Interviewer: A tryptophan on a loop, among methionines and phenylalanines, marks this site on a TetR/AcrR family transcriptional regulator from Eubacteriales.

The target is: MPEARSNRRVRFTRSALREALIDLILEKPLVSITVKDICARADINRSTFYLHFKDVTDILRTTEDEIFEHMHEHAPMHERECRDLQEIKGFFIDFLEQIRSNPRIMKVIQVLCSEQGDPYFVRKLQTMTYEAFLDGWDMHMMPEMSEQRKLLVFSYIISGMVSMLSTWATRAQDTPTEQVVSLLMGLMWHGLDCFAASDPKSAFPTE

The starting 72-residue minibinder is: MSKKEKEDEELLKELVKLFKEAAKKSKKNGNNRETLKEAIKELREKYPNNPNFYKEIVAAIMYVGFAYYFSR

Modelled complex:
């Protein structure tokens, strides 16, 4: 009973501190946020803060982990039968729309992706996207392309996707989701046309 | 729908099915890379002049890989 009570109090305290950080992220520059600010917003003393977190960076990382968990929770988790490119496009539209369905979280993502935000957050998005490609698929399924070329091509595609999504979140958020997905898929699709070309001067050789 | 568009749709459908089955087998026990290579080779022979073949492989990998990543 005391252990269960203590665990609920710990979870409540950590959540209150993270919510206070989120409030502050939306109000002032990330670099200017202090432990004092967070504690004052949460109405929690500093000694209690240091029982749970080392510093602002520590609580920031935990808060970012919750944003990534939100992405997992709102991803289409059910298998969809996609029979053509339009249905695959619809799958990605639905995914991005579900992430965007929480305006508060989207505003936090916008701040973290901005020039005044957290470069670690953007880099983690890139890493997660890269791992999703490689963990899901062995790129050896494109046997006419060397391993080095696969890495170069997918490094380009992944970095471009994350950069476009980051720009969308920070500077172009009024662009409809359908248009952003169309741009991503169109650039990928037509960029890959270079591997269908017979002109070796205009495309990477596949051997 | 043109003849080429119907062919592209059929190829993508077969590729998605193939990669979903591969993801299930990989989850259970090990790498089925050689089996996948042979199945892709058979699809190549079925659609020998489809200029979109590799692009549809990439689209299918992106979809199934993404769905697999977020299902764990």
């Amino acid at each position: 009973m005391p252990e269960a009570r203590s665990n609920r109090r710990v979870r409540f305290t950590r959540s209150a501190l993270r919510e206070a950080l989120i409030d502050l992220i939306l109000e002032k520059p990330l670099v200017s946020i202090t432990v004092k600010d967070i504690c004052a917003r949460a109405d929690i003393n500093r000694s209690t803060f240091y029982l749970h977190f080392k510093d602002v960076t520590d609580i920031l990382r935990t808060t970012e982990d919750e944003i990534f968990e939100h992405m997992h929770e709102h991803a289409p988790m059910h298998e969809r039968e996609c029979r053509d490119l339009q249905e695959i496009k619809g799958f990605f539209i639905d995914f991005l729309e579900q992430i965007r369905s929480n305006p508060r979280i989207m505003k936090v993502i916008q701040v973290l992706c901005s020039e005044q935000g957290d470069p670690y957050f953007v880099r983690k998005l890139q890493t997660m996207t890269y791992e999703a490609f490689l963990d899901g698929w062995d790129m050896h399924m494109m046997p006419e392309m060397s391993e080095q070329r696969k890495l170069l091509v997918f490094s380009y595609i992944i970095s471009g996707m994350v950069s476009m999504l980051s720009t969308w979140a920070t500077r172009a958020q009024d662009t409809p989701t359908e248009q952003v997905v169309s741009l991503l898929m169109g650039l990928m699709w037509h960029g890959l046309d270079c591997f269908a070309a017979s002109d070796p001067k205009s495309a990477f050789p596949t051997e | 729908m043109s003849k080429k568009e119907k062919e592209d749709e059929e190829l993508l459908k077969e590729l998605v099915k193939l990669f979903k089955e591969a993801a299930k087998k990989s989850k259970k026990n090990g790498n089925n890379r050689e089996t996948l290579k042979e199945a892709i080779k058979e699809l190549r022979e079925k659609y020998p002049n489809n200029p979109n073949f590799y692009k549809e492989i990439v689209a299918a990998i992106m979809y199934v890989g993404f769905a697999y990543y977020f299902s764990r």

Designer: Every structure and binding change here is a computational prediction, not an observation.

Interviewer: What happens to binding when the binder carries E9Q and V16I in helix 1 and A67Q in helix 3?

Designer: The start has no reliable pose, so its contacts are unknown. Predicted binding improves, making this the current lead. Q9 hydrogen-bonds to target D84, I16 brushes target E81, C82 and I88, and Q67 grazes target F91. Removing a negative charge beside D84 may help, though no swap is isolated.

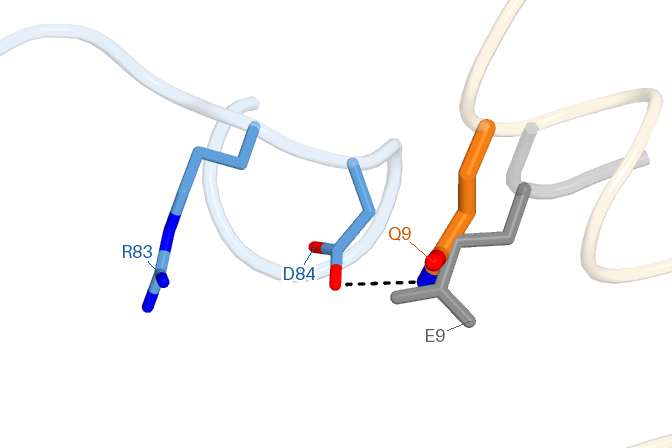
E9Q beside target R83 and D84, with the old side chain gray, the new orange and target residues blue. These views use one predicted model apiece and draw its polar contacts as dashes; some don't hold up in repeat predictions, and the text doesn't count them.

Interviewer: Should Y63L, in helix 3, go into affinity maturation?

Designer: Y63 lies against target C82, I88 and F91, hydrogen-bonding to the C82 backbone. No; the swap seems to undermine modelled binding. The pose becomes uncertain, perhaps because leucine lacks both ring and hydroxyl.

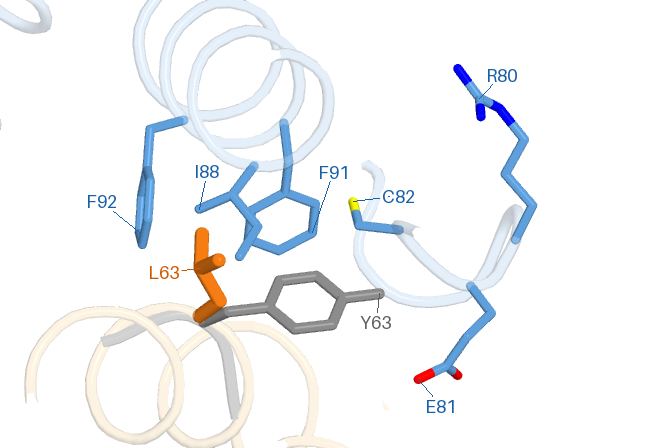
Y63L overlaid on the earlier pose, near target C82, I88 and F91.

Interviewer: Is V58F likely to make the binder stickier?

Designer: V58, in helix 3, meets target W137, M188 and L192. No, it is predicted to be less sticky. No dependable pose emerges; the ring may crowd this patch as the current lead sits.

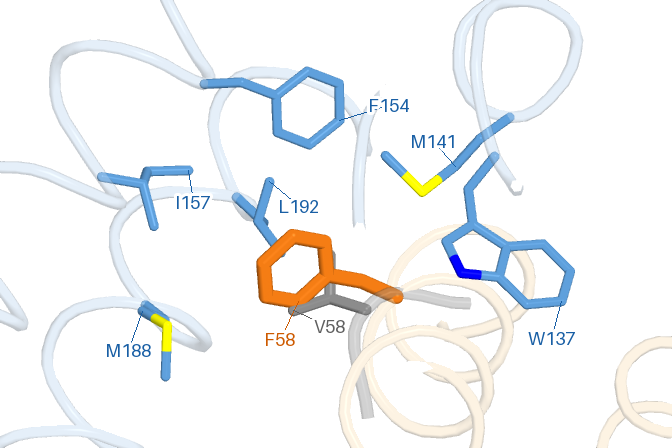
V58F near target W137, M188 and L192.

Interviewer: What happens with I16V, I57M and F70S?

Designer: I16 has those light contacts, and I57 no steady partner. F70 rests on target H72, F95 and M128, its backbone hydrogen-bonding to H72. Predicted binding deteriorates sharply, with no clear pose. Losing the aromatic packing is a plausible but unisolated cause.

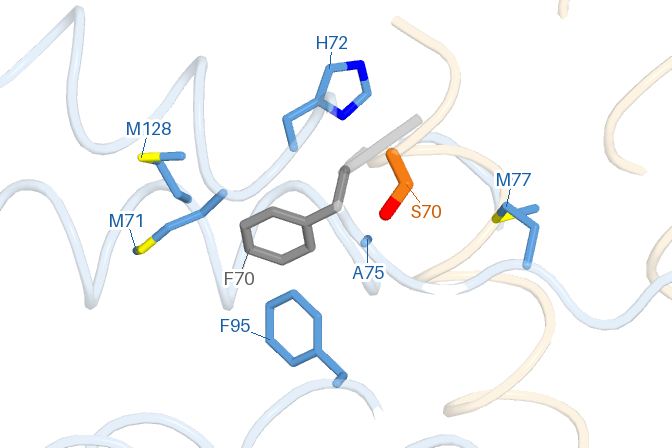
F70S near target H72, F95 and M128.

Interviewer: Should Y54T, K55W and I61E, all in helix 3, go forward?

Designer: Y54 touches target M142 and A196, K55 target W189 and D193, and I61 target G136 and W137. No; computed binding weakens. T54 only skims target D193 and A196, W55 meets target L85 and W189, and E61 meets target W137 and M139. Binder A22 and A23 also reach W137, but reduced packing at 54 or a charge among greasy neighbours may outweigh that.

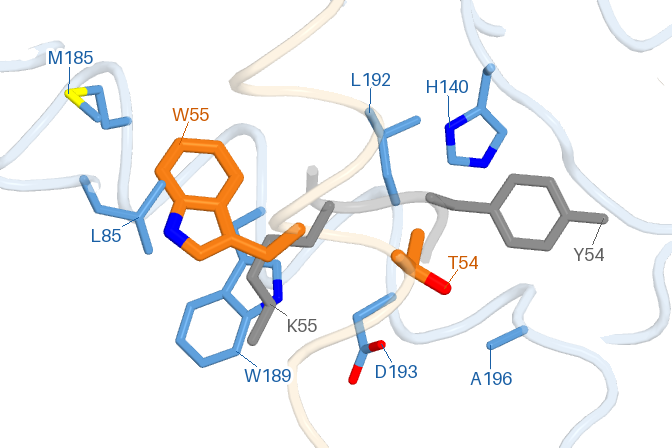
Y54T and K55W near target L85, W189, D193 and A196.

Interviewer: Are L12V, M62R and F70L likely to make it stickier?

Designer: L12, in helix 1, contacts target D84, L85 and I88. In helix 3, M62 contacts target F92, F133 and M188, and F70 target H72, F95 and M128. No, it is modelled as far less sticky, without a settled pose. I suspect the arginine, since burying charge is costly, but all three could contribute.

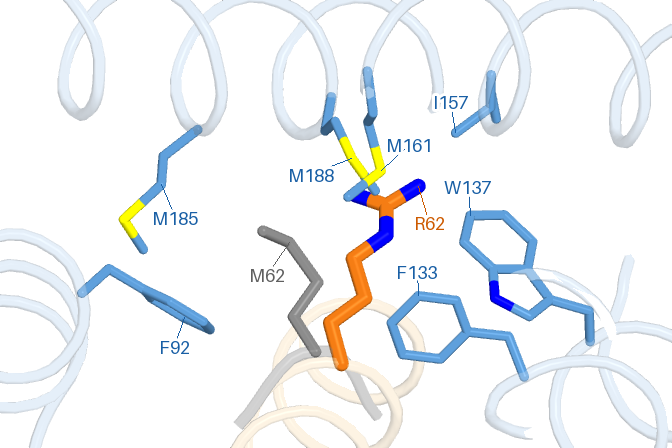
M62R overlaid on the earlier pose, near target F92, F133 and M188.

Interviewer: What does A59Y do to binding?

Designer: A59, in helix 3, lightly touches target L85 and I88. Binding is expected to deteriorate. Tyrosine lies against L85 and hydrogen-bonds to the target's M185 backbone, so the contacts don't explain the loss.

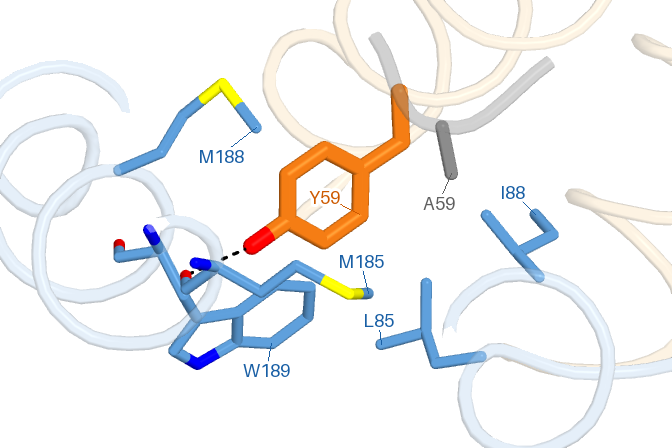
A59Y near target L85, I88 and M185.

Interviewer: Should Q9H go into maturation, with K37R and I40M in helix 2?

Designer: Q9 hydrogen-bonds to target D84, while K37 and, faintly, I40 touch target H140. They are optional; predicted binding seems unaffected, and the current lead stays. H9 meets D84 without the bond, R37 grazes target D138, M40 grazes target M141, and binder F70 loses target M128. That hydrogen bond looks dispensable.

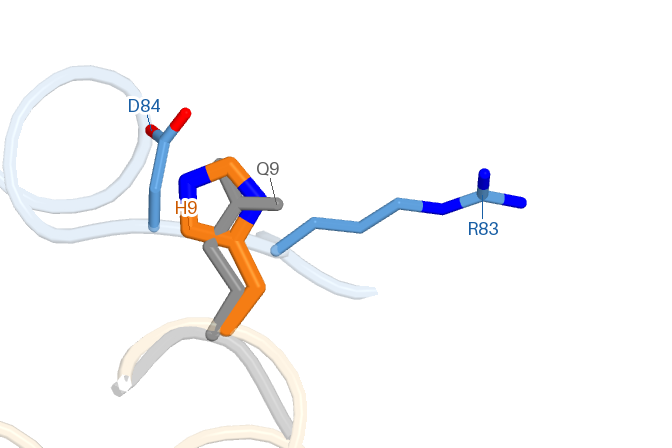
Q9H beside target R83 and D84.

Interviewer: Is I57N likely to make it stickier?

Designer: I57, in helix 3, has no lasting target contact. No, it is predicted to be much less sticky, and the pose is unresolved. Contacts don't explain this; asparagine may destabilize the binder's own helix or core.

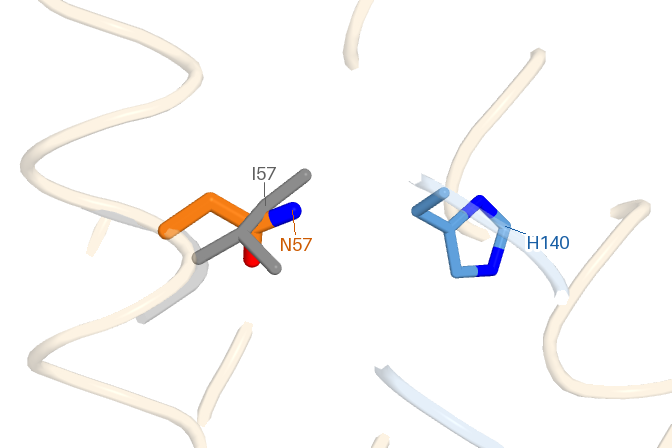
I57N overlaid on the earlier pose, near target H140.

Interviewer: What happens with K37Q, Y54F and F66L?

Designer: K37 touches target H140, Y54 target M142 and A196, and F66, in helix 3, target F91, F92, F95 and F133. Computed binding falls steeply. With no trustworthy pose, I can't assign blame among the swaps.

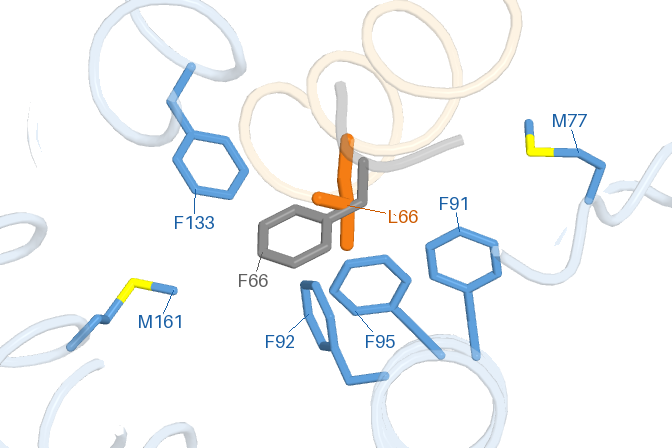
F66L near target F91, F92, F95 and F133.

Interviewer: Should R33K, I57A and I61N go forward?

Designer: R33, in helix 2, forms a salt bridge with target D138, I57 has no steady partner, and I61 rests on target G136 and W137. Yes; they seem to boost modelled binding, and this design becomes the current lead. K33 keeps the bridge, and A57 remains unengaged. N61 keeps the packing, adds target H140 and hydrogen-bonds to the W137 backbone. Satisfying that loop backbone may explain the gain, though the swaps come together.

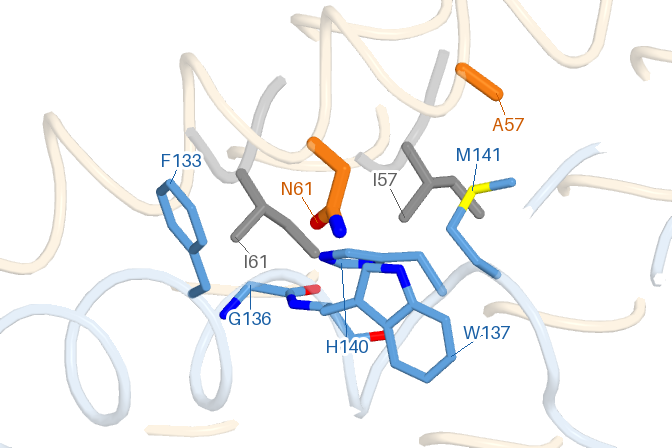
I61N and I57A near target G136, W137 and H140.

Interviewer: Would L12D, A57F and Y63F make it stickier?

Designer: L12 contacts target D84 and I88, A57 nothing consistently, and Y63 target C82, I88 and F91. No, the prediction is far less sticky, with no convincing pose. Aspartate might repel D84, and phenylalanine at 63 cannot make tyrosine's hydrogen bond.

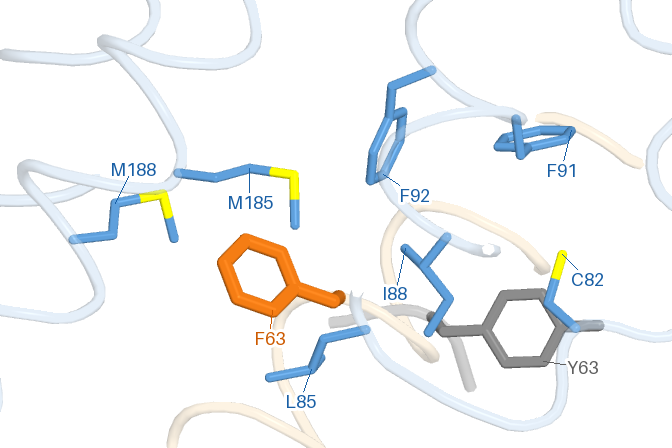
Y63F near target C82, I88 and F91.

Interviewer: What happens with L12K, M62V and Y63L?

Designer: L12 and Y63 have those same partners, and M62 sits against target F92, F133 and M188. Predicted binding deteriorates greatly, and placement is uncertain. Disturbing several hydrophobic contacts together is probably too costly.

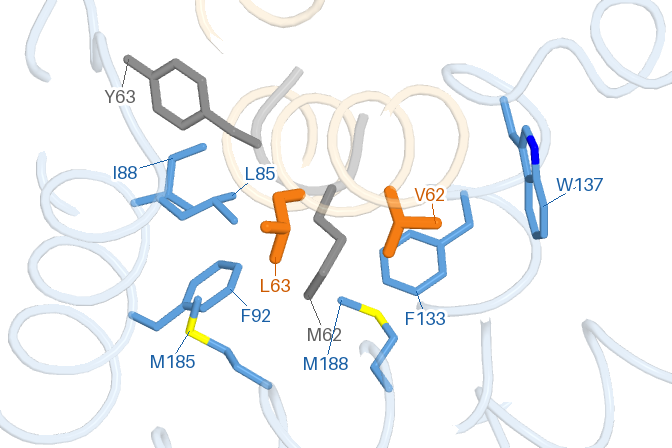
Y63L and M62V near target I88, F92, F133 and M188.

Interviewer: Should F66T go into maturation?

Designer: F66 now touches target F92 and F95. Yes; it seems to boost computed binding and joins the current lead. T66 keeps both and adds target F91. Binder N61 gains a hydrogen bond to the target's L134 backbone, and binder V64 reaches L134, while binder L36 and N61 lose target M139 and G136, respectively. Threonine may let the helix reseat. Smaller isn't necessarily better, since the design containing F66L fares badly.

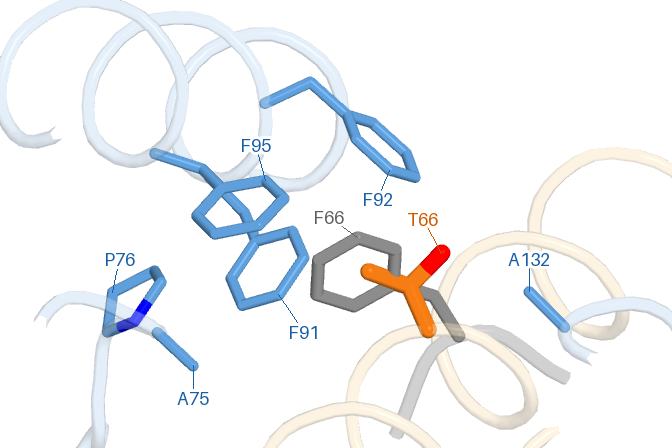
F66T near target F91, F92 and F95.

Interviewer: Are K13Q, E56L and V58F likely to make it stickier?

Designer: K13, in helix 1, has no regular partner, E56 touches target L85, and V58 target M188, W189 and L192. No, predicted binding is about unchanged, so the current lead stays. Q13 hydrogen-bonds to the target's R83 backbone, L56 adds target W189, and F58 reaches target F133 and I157. Binder Q9 and L12 lose R83, so gains and losses may cancel. The ring at 58 seems tolerable in this setting.

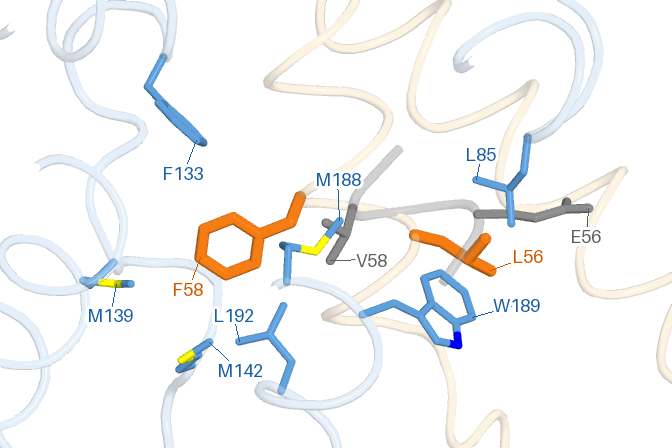
V58F and E56L near target L85, F133, M188 and W189.

Interviewer: What happens with Y63L alone on the current lead?

Designer: Y63 retains its earlier contacts and now also hydrogen-bonds to target E81. Modelled binding deteriorates. Leucine still meets target C82, I88 and F91 but makes neither hydrogen bond, suggesting the hydroxyl matters. Binder K20 also loses its salt bridge to target E81, while binder K33 gains one to target E147.

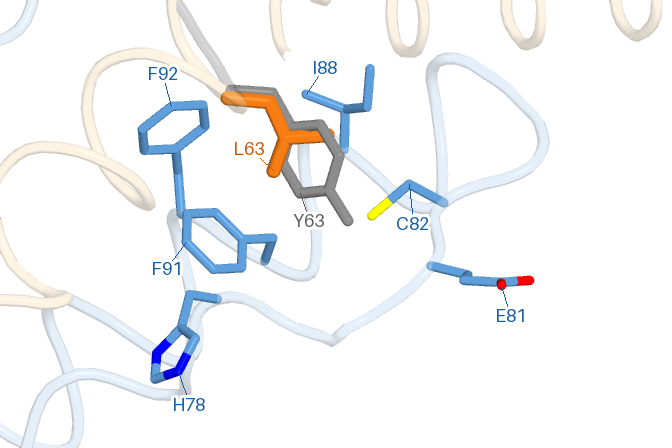
Y63L near target E81, C82, I88 and F91.

Interviewer: Which design is best overall?

Designer: The one carrying E9Q, V16I, R33K, I57A, I61N, F66T and A67Q. It is predicted to bind far better than the start, with a confident interface.

Its sequence is: MSKKEKEDQELLKELIKLFKEAAKKSKKNGNNKETLKEAIKELREKYPNNPNFYKEAVAANMYVGTQYYFSR

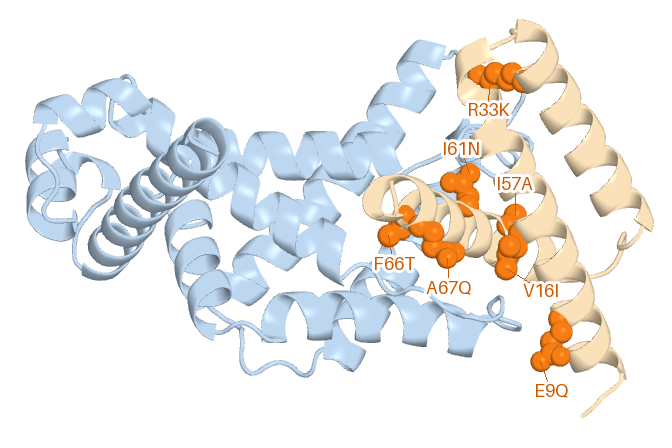
The final complex, with the target pale blue, the binder pale orange and side chains that differ from the start as orange spheres.

Interviewer: What does this target want from a binder?

Designer: The predictions favor a largely hydrophobic helix 3 with polar groups that reach loop backbones. Binder M62 meets target F92, F133 and M188, binder F70 covers target H72, F95 and M128, and binder V58 meets target M188, W189 and L192. From helix 1, L12 adds packing against target I88. Tyrosine at 63 bonds to target E81 and C82, asparagine at 61 bonds to the target's L134 and D135 backbone, and threonine at 66 suits the phenylalanine cluster.

They disfavor leucine at binder position 63, tyrosine at 59 and asparagine at 57, while phenylalanine at 58 depends on context. Charges at 12, 61 or 62 and loss of the ring at 70 also look unfavorable, though that evidence comes only from combined swaps.